Substitutions in a nanobody designed against a Rieske domain protein

The target is a Rieske domain-containing protein from Gammaproteobacteria: MSHILCKTSDIEDPGSKGFELKIKRKMQSIFVVHKDREFFAYYNDCPHTGATLEWQEDQFLDLDKALIQCATHDALFIINSGECIAGPCVGEALTSLPLSVIDDTLHLDI

The starting binder is a 121-residue nanobody (VHH): QVQLVESGGGVVQPGRSLRLSCAASGFTSSIYGYGWYRQAPGKQRELVAYIKLRSGSTNYADSVKGRFTISRDNSKNTMYLQMNSLKPEDTAVYYCAAMLILSTINSKLYWGQGTQVTVSS

Predicted starting complex, target first:
């Protein structure tokens, strides 16, 4: 199964965007990070609390746009792996999601 | 090649202060930030504080807010944790950690060896 998310140009490099999707009959919140011409998708579910990461629409990166940031406890996550490297959930990780790009369109491959 | 060396640990009475230091050497990559973590016997390692170097922004665990201060001295490539009003529950091994940027999308966390802090009467 595949979900069409957006055009690759709809997400700045570096940048991020959130999505609400129906996956396996349940509404799920996810986000995508675009950086250095690569794309990474994760469930919008902080591993420590289960809270969503952004405090403002589409804002998933820290101010330096170097790391993914959870707004609730300022946990920081590595962009390409989702591993936590600072904050209360070091040793844990975001849950990654498979993506593909077809004709400049992002697809969530679930 | 990258080395983090903690110092300043010891045994102190409740209500006293300690200052931990973390000296960083051998870095060829940019350090994004530093953190202090601690682990008490039988417990999981927990955040104490971290600081981002570019912005200077800090974050503290609730249990240490108002008592502990993280700071740095760029001229010496050294990070500090000032621990005031120490309590027995602050007893733990304290680890310095450095966040390095390896590429535009990848980073790594380096750990020091730890320094023991014991707060007892």
């Amino acid at each position: 199964m595949s979900h069409i998310l957006c055009k690759t140009s709809d997400i700045e490099d570096p940048g991020s965007k959130g999505f609400e999707l129906k996956i396996k009959r349940k509404m799920q919140s996810i986000f995508v990070v675009h950086k250095d011409r690569e794309f990474f998708a994760y469930y919008n579910d902080c591993p420590h609390t289960g809270a969503t990461l952004e405090w403002q629409e589409d804002q998933f990166l820290d101010l330096d746009k170097a790391l993914i940031q959870c707004a609730t406890h300022d946990a920081l996550f590595i962009i390409n792996s989702g591993e936590c490297i600072a904050g209360p959930c070091v040793g844990e990780a975001l849950t990654s999601l498979p993506l593909s790009v077809i004709d400049d369109t992002l697809h969530l491959d679930i | 090649q990258v080395q983090l060396v903690e110092s300043g640990g010891g045994v102190v009475q409740p209500g006293r202060s300690l200052r931990l230091s973390c000296a960083a050497s051998g870095f060829t990559s940019s350090i994004y930030g530093y953190g202090w973590y601690r682990q008490a016997p039988g417990k999981q390692r927990e955040l104490v504080a971290y600081i981002k170097l570019r912005s200077g922004s800090t974050n503290y665990a609730d249990s240490v807010k108002g008592r502990f201060t993280i700071s740095r001295d760029n001229s010496k490539n050294t990070m500090y944790l000032q621990m005031n009003s120490l309590k027995p529950e602050d007893t733990a091994v304290y680890y310095c950690a450095a966040m390095l940027i390896l590429s535009t999308i990848n980073s790594k966390l380096y750990w020091g060896q730890g320094t023991q802090v014991t707060v007892s009467s």

Numbering runs sequentially along each chain and follows no antibody scheme. The structures and the effect of each substitution are inferred from computer predictions, and none is measured.

The site spans strands and loops of the target. Its acidic Asp62 and Asp64 face the binder's CDR1 and CDR2, while its largely nonpolar stretch from Ile85 through Pro88, together with Leu76 and Val90, meets CDR2, CDR3 and the framework. CDR3 also reaches target Lys35, Asp36, Phe40, Ile79 and Asn80. Each candidate is made from the current lead and compared with it, beginning with the starting sequence.

If the binder undergoes Y32N/Y50H, its complex is predicted to form less readily. In the lead, CDR1 Tyr32 hydrogen-bonds to target Asp62 and Asp64 and rests against Ala66 and Leu67. CDR2 Tyr50 bonds to the target's Asp74 backbone and covers Leu76, Ala86 and Gly87. The shorter replacements may not reach these partners, but the variant has no reliable pose in which to check. The lead is unchanged.

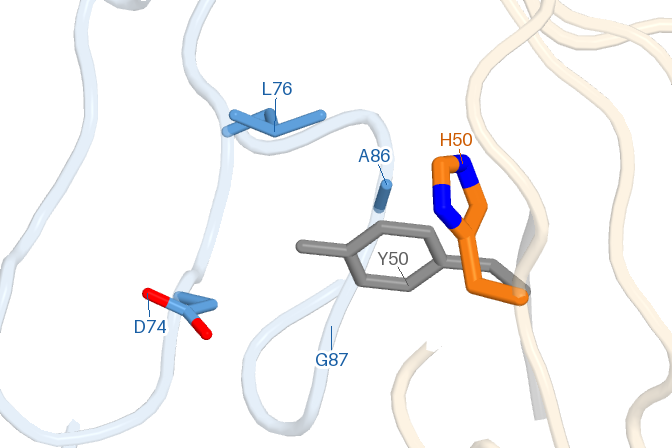
Y50H is overlaid on the lead's pose, with the old side chain gray, the new one orange, and target Asp74, Leu76, Ala86 and Gly87 blue. Dashes in these pictures mark polar contacts in a single prediction; the text counts only contacts that most of the models share.

Once N59S/L109W is introduced, the binder is expected to hold the target more loosely. Asn59 in CDR2 originally hydrogen-bonds to target Asp74, and Leu109 in CDR3 lies against target Ile85 and Val90. The new contacts are uncertain. Serine could be too short for the bond, or tryptophan too large for leucine's place.

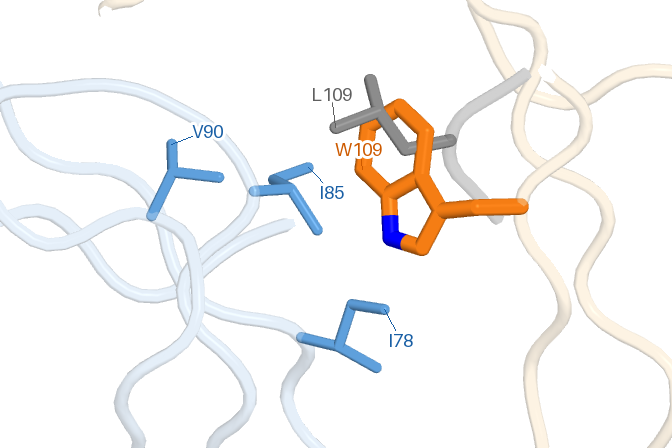
L109W is shown with target Ile78, Ile85 and Val90.

The Y32V/I105Y candidate is predicted to lose affinity. Ile105 in CDR3 nestles among target Lys35, Phe40, Ile79 and Asn80, and its backbone bonds to that of Asn80. Tyrosine might crowd this spot, while valine cannot supply binder Tyr32's side-chain hydrogen bonds. With no dependable pose, either could be responsible.

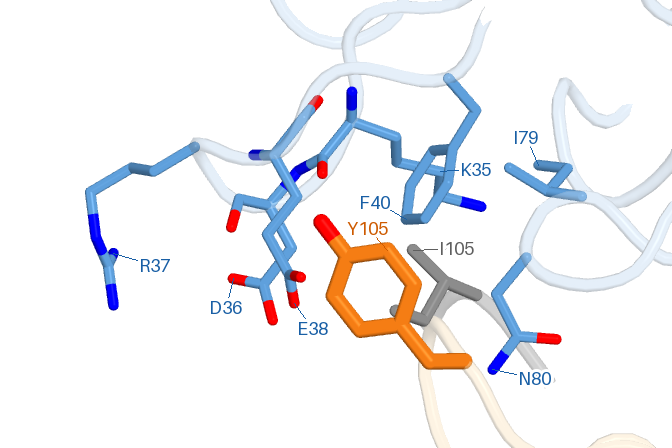
I105Y is placed on the lead's pose among target Lys35, Glu38, Phe40, Ile79 and Asn80.

Swap in I105F/S107Q and the nanobody ends up a weaker binder in the model. Again a ring replaces the isoleucine beside target Phe40, while CDR3 Ser107, which only grazes target Leu67, Ile78 and Ile85, gives way to a longer side chain. Added bulk is a plausible problem, though the variant cannot be placed well enough to show it.

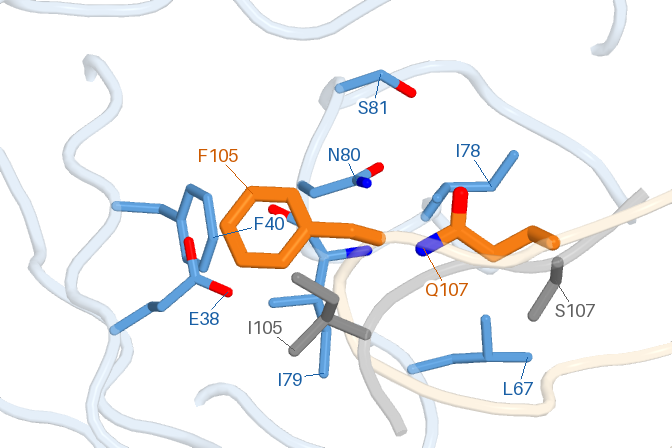
I105F/S107Q is overlaid on the lead's pose near target Phe40, Leu67, Ile78, Ile79 and Asn80.

M99D is a predicted loss for binding. Met99 in CDR3 leans on target Ile85 and Ala86, neither of which offers a side chain that can pair with a charge. The aspartate's position is unresolved, but a likely explanation is that it gives up nonpolar contact and is costly to pull out of water.

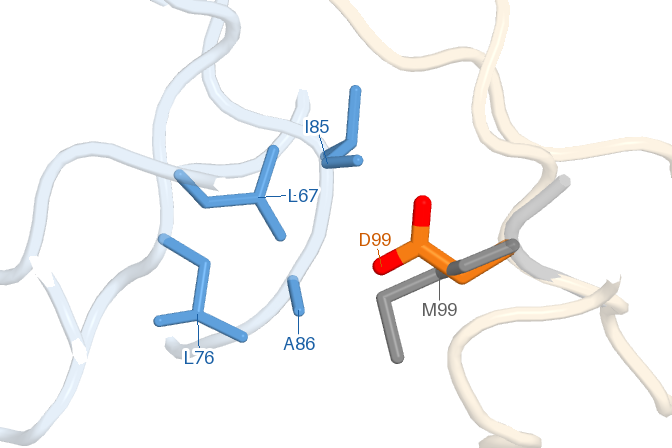
M99D is set on the lead's pose beside target Leu67, Leu76, Ile85 and Ala86.

With Y32I/N106L, the complex is expected to form less readily. Isoleucine keeps some of binder Tyr32's nonpolar bulk but has no hydroxyl for target Asp62 and Asp64. In CDR3, leucine replaces the polar Asn106 that touches target Asn80. Both changes may suit their polar neighbours poorly, although no trustworthy pose emerges.

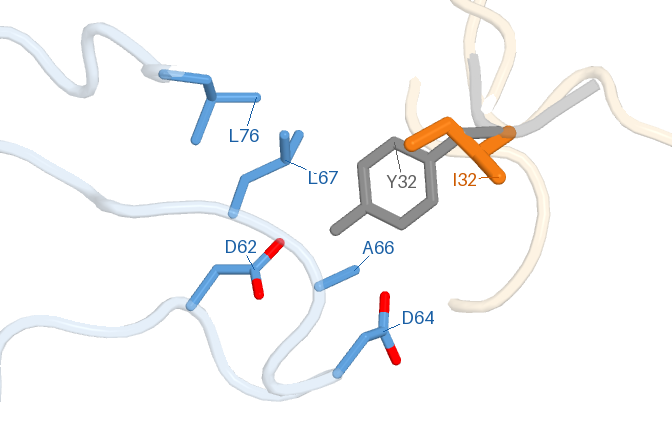
Y32I is laid onto the lead's pose by target Asp62, Asp64, Ala66 and Leu67.

Once it carries Y50R/S107A, the binder is predicted to bind more loosely. Arginine puts a flexible, charged chain where Tyr50's ring covered target Leu76, Ala86 and Gly87, and alanine removes a hydroxyl from a marginal contact. The first looks the more disruptive change, but they come together and the new geometry is uncertain.

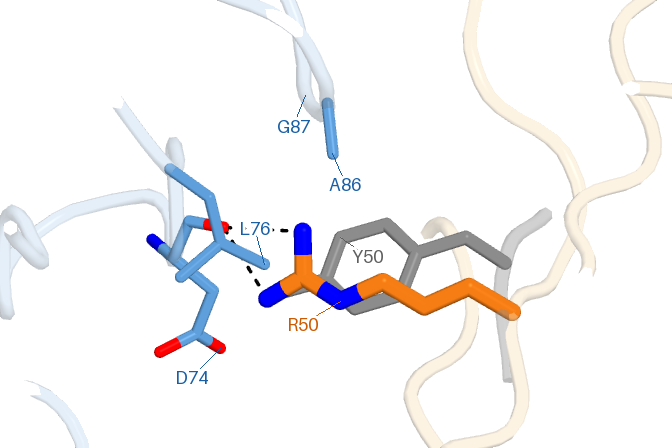
Y50R is shown against target Asp74, Leu76, Ala86 and Gly87.

The K52L/N106R candidate loses computed affinity. Lys52 in CDR2 makes a salt bridge with target Asp62, hydrogen-bonds to Gln69 and touches Leu76. Leucine can provide neither polar interaction, and arginine adds length and positive charge at the position facing target Asn80. Either might hurt, and the model settles on no clear arrangement.

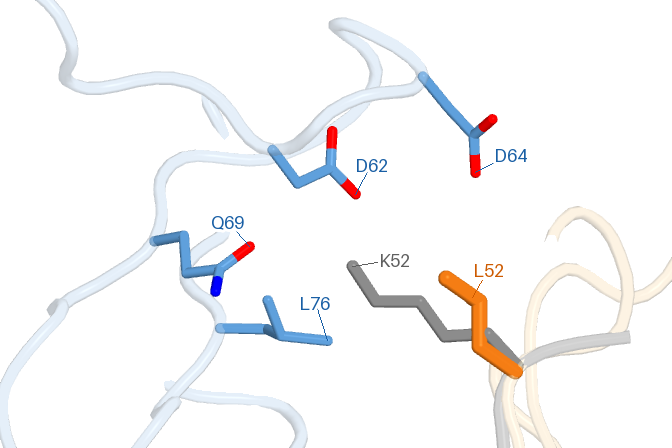
K52L is overlaid on the lead's pose with target Asp62, Asp64, Gln69 and Leu76.

Swap in I105T and the result is a weaker predicted binder. Threonine branches like isoleucine but is smaller and polar, so it probably fills the space by target Phe40 and Ile79 less well. Its actual contacts cannot be read, but this single substitution suggests that the side chain matters here as well as the backbone bond.

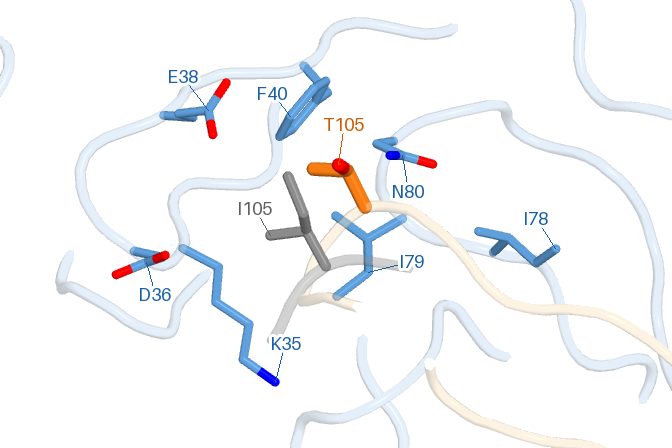
I105T is placed on the lead's pose among target Lys35, Phe40, Ile79 and Asn80.

S107T/L109F is a loss for modelled binding. Threonine adds a methyl group near target Ile78, and phenylalanine puts a rigid ring where leucine met target Ile85 and Val90. This side of CDR3 may have little spare room, though there is no firm pose to confirm it.

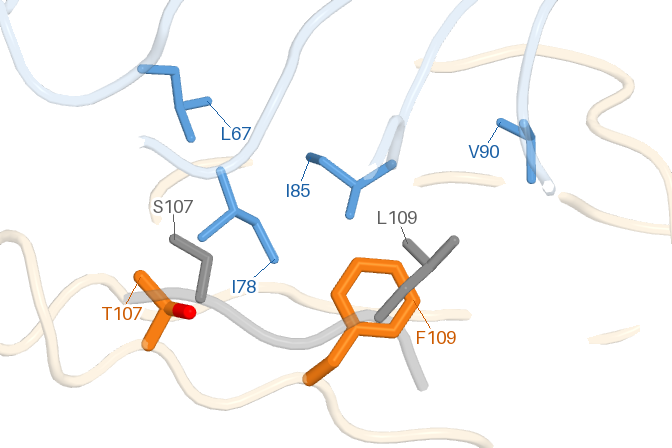
S107T/L109F is shown with target Leu67, Ile78, Ile85 and Val90.

If the binder takes R54K/I105L, the complex is predicted to form less readily. Arg54 in CDR2 forms a salt bridge with target Asp64, and lysine keeps the charge but lacks the forked guanidinium group. Leucine keeps binder Ile105's size but moves its branch point. Shape may therefore count at one or both positions, although the new contacts are undetermined.

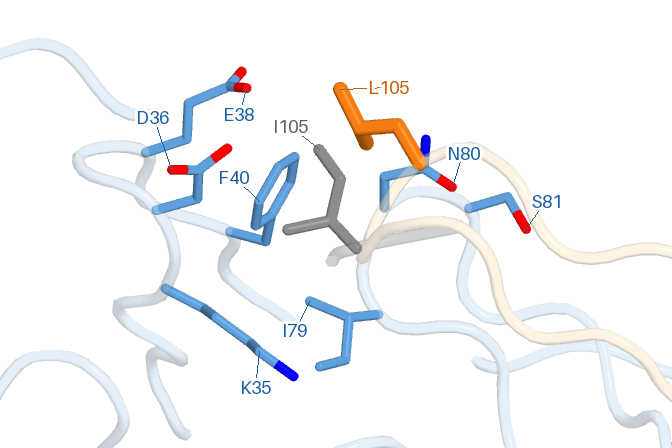
I105L is laid onto the lead's pose near target Lys35, Phe40, Ile79 and Asn80.

Once Y50F is made, the binder is expected to grip the target more loosely. Only the hydroxyl is removed, leaving a ring that could still cover target Leu76 and Ala86, yet the variant has no convincing placement. That points to the hydrogen bond with the target's Asp74 backbone as a useful part of Tyr50's role.

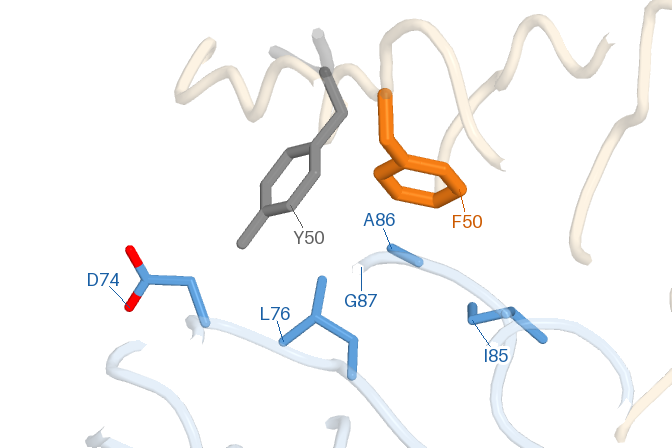
Y50F is shown beside target Asp74, Leu76, Ile85, Ala86 and Gly87.

The Y32K/T104H candidate is predicted to lose affinity. Lysine might seem a match for target Asp62 and Asp64, but it gives up the ring that lies on Ala66 and Leu67. Histidine replaces CDR3 Thr104, which hydrogen-bonds to target Asp36 and, through its backbone, to Lys35. The pose is too uncertain to suggest which matters more, and the starting sequence remains the lead.

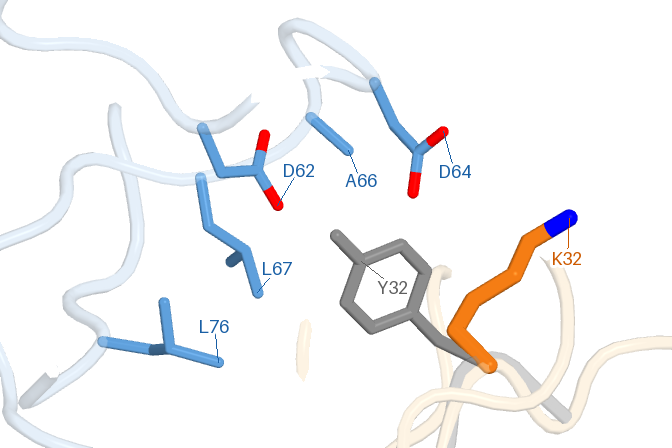
Y32K is set on the lead's pose by target Asp62, Asp64, Ala66 and Leu67.

Swap in T104P and the nanobody ends up a far stronger predicted binder, becoming the current lead. Pro104 keeps the backbone hydrogen bond to target Lys35 and still rests against Asp36, but loses threonine's hydrogen bond to that aspartate. The contacts alone do not explain the gain. Proline restricts the backbone, so it may hold CDR3 in a shape that fits the target.

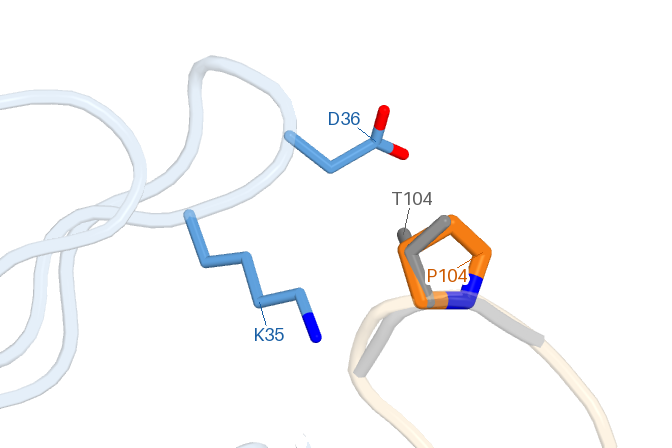
T104P is shown next to target Lys35 and Asp36.

R54Y, made on the Pro104 lead, is a large loss for predicted binding. Tyrosine cannot reproduce arginine's salt bridge with target Asp64, and the model no longer places the binder reliably. This acidic loop appears to want a positive partner, so the lead keeps Arg54.

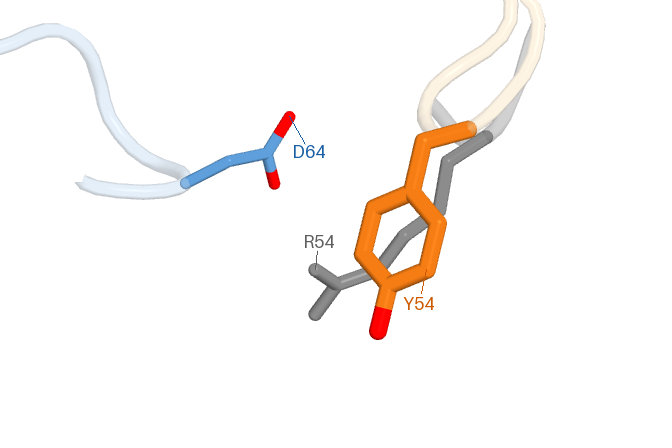
R54Y is overlaid on the lead's pose beside target Asp64.

If the lead undergoes S107R/L109G, its complex is expected to form far less readily. In this lead Ser107 sits against target Ile78, where arginine may be hard to accommodate. Glycine removes the side chain that met target Ile85 and Val90 and could also loosen the loop. No credible pose results, and neither substitution is kept.

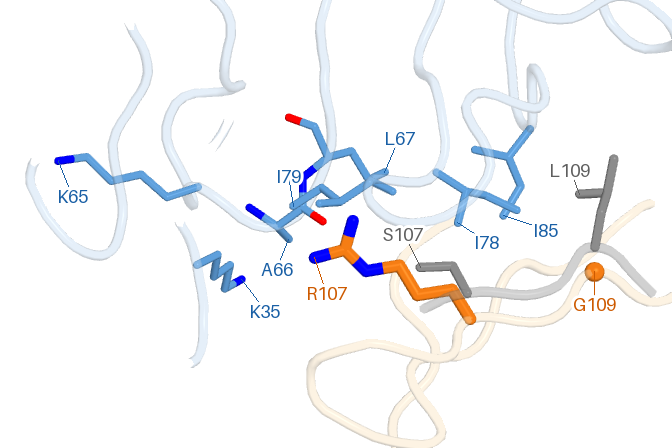
S107R/L109G is placed on the lead's pose near target Lys35, Leu67, Ile78 and Ile85.

Once N106D/S107A is introduced, the binder is predicted to bind more tightly, and both substitutions join Pro104 in the current lead. Binder Asp106 still touches target Asn80 and binder Ala107 still touches target Ile78, so the contacts offer no clear cause. A small nonpolar alanine may suit Ile78, or aspartate may improve the local electrostatics. S107A also appeared in the lower-ranked pair with Y50R but is never tested alone, so the credit stays with the pair.

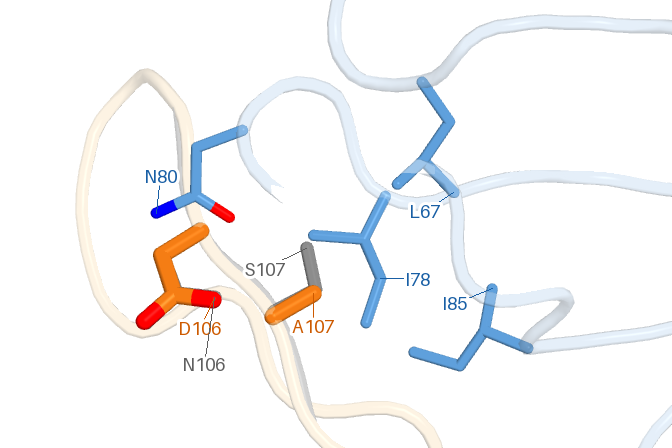
N106D/S107A is shown with target Leu67, Ile78, Asn80 and Ile85.

The G33L/M99V candidate gains predicted affinity and becomes the current lead. Gly33 in CDR1 had no consistent contact, whereas Leu33 reaches target Ala86. Binder Val99 keeps methionine's contact with target Ile85 but not with Ala86, so two aliphatic side chains now share that patch. Elsewhere, binder Lys52 and Ala107 lose their contacts with target Leu76 and Ile78 respectively, and binder Asn59 loses its bond to target Asp74. A better fit over the patch may outweigh those losses, though neither substitution can be credited separately.

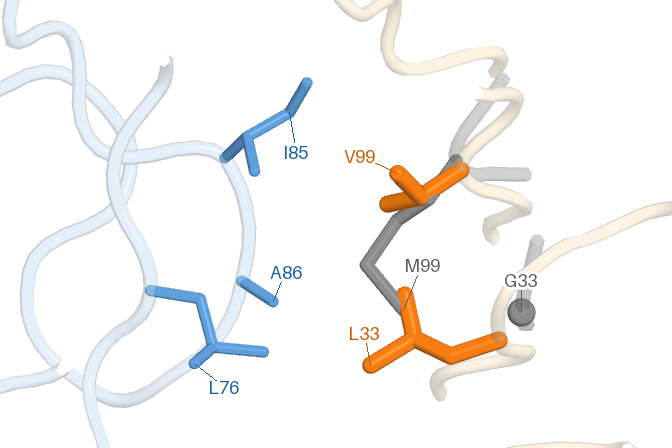
G33L/M99V is shown against target Leu76, Ile85 and Ala86.

The best design overall carries G33L/M99V/T104P/N106D/S107A, ranks far above the start and has a confidently predicted interface: QVQLVESGGGVVQPGRSLRLSCAASGFTSSIYLYGWYRQAPGKQRELVAYIKLRSGSTNYADSVKGRFTISRDNSKNTMYLQMNSLKPEDTAVYYCAAVLILSPIDAKLYWGQGTQVTVSS

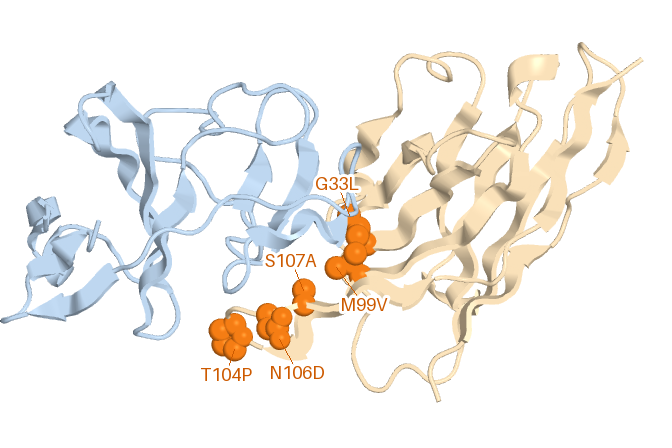
The whole final complex shows the target in pale blue and the binder in pale orange, with side chains that differ from the start as orange spheres.

For this target, the predictions favor a binder that meets the acidic loop with hydrogen-bond donors and positive charge. Binder Tyr32 bonds to both target Asp62 and Asp64, while binder Lys52 and Arg54 each pair with one of them. Arg54 has the most direct support, since the other two change only in pairs. Binder position 50 favors tyrosine, with a ring for target Leu76, Ala86 and Gly87 and a hydroxyl for the Asp74 backbone.

Over target Ile85 and Ala86, the favored side chains are aliphatic, as in binder Leu33, Val99 and Leu109. Framework Tyr37, Leu47 and Trp111 extend the interface across target Gly87, Pro88 and Val90, and CDR3 Ile101 meets target Leu67, though none of these is varied. Further along CDR3, the predictions favor proline at 104, isoleucine at 105 against target Phe40 and Ile79, and the compact Asp106 and Ala107 together.

They argue against an acidic residue at binder position 99, losing Tyr50's hydroxyl, replacing Arg54 with a neutral ring, or making Ile105 smaller and polar. Aromatic rings at 105 or 109 and larger side chains at 107 also look best avoided, with the caution that this evidence comes only from paired substitutions.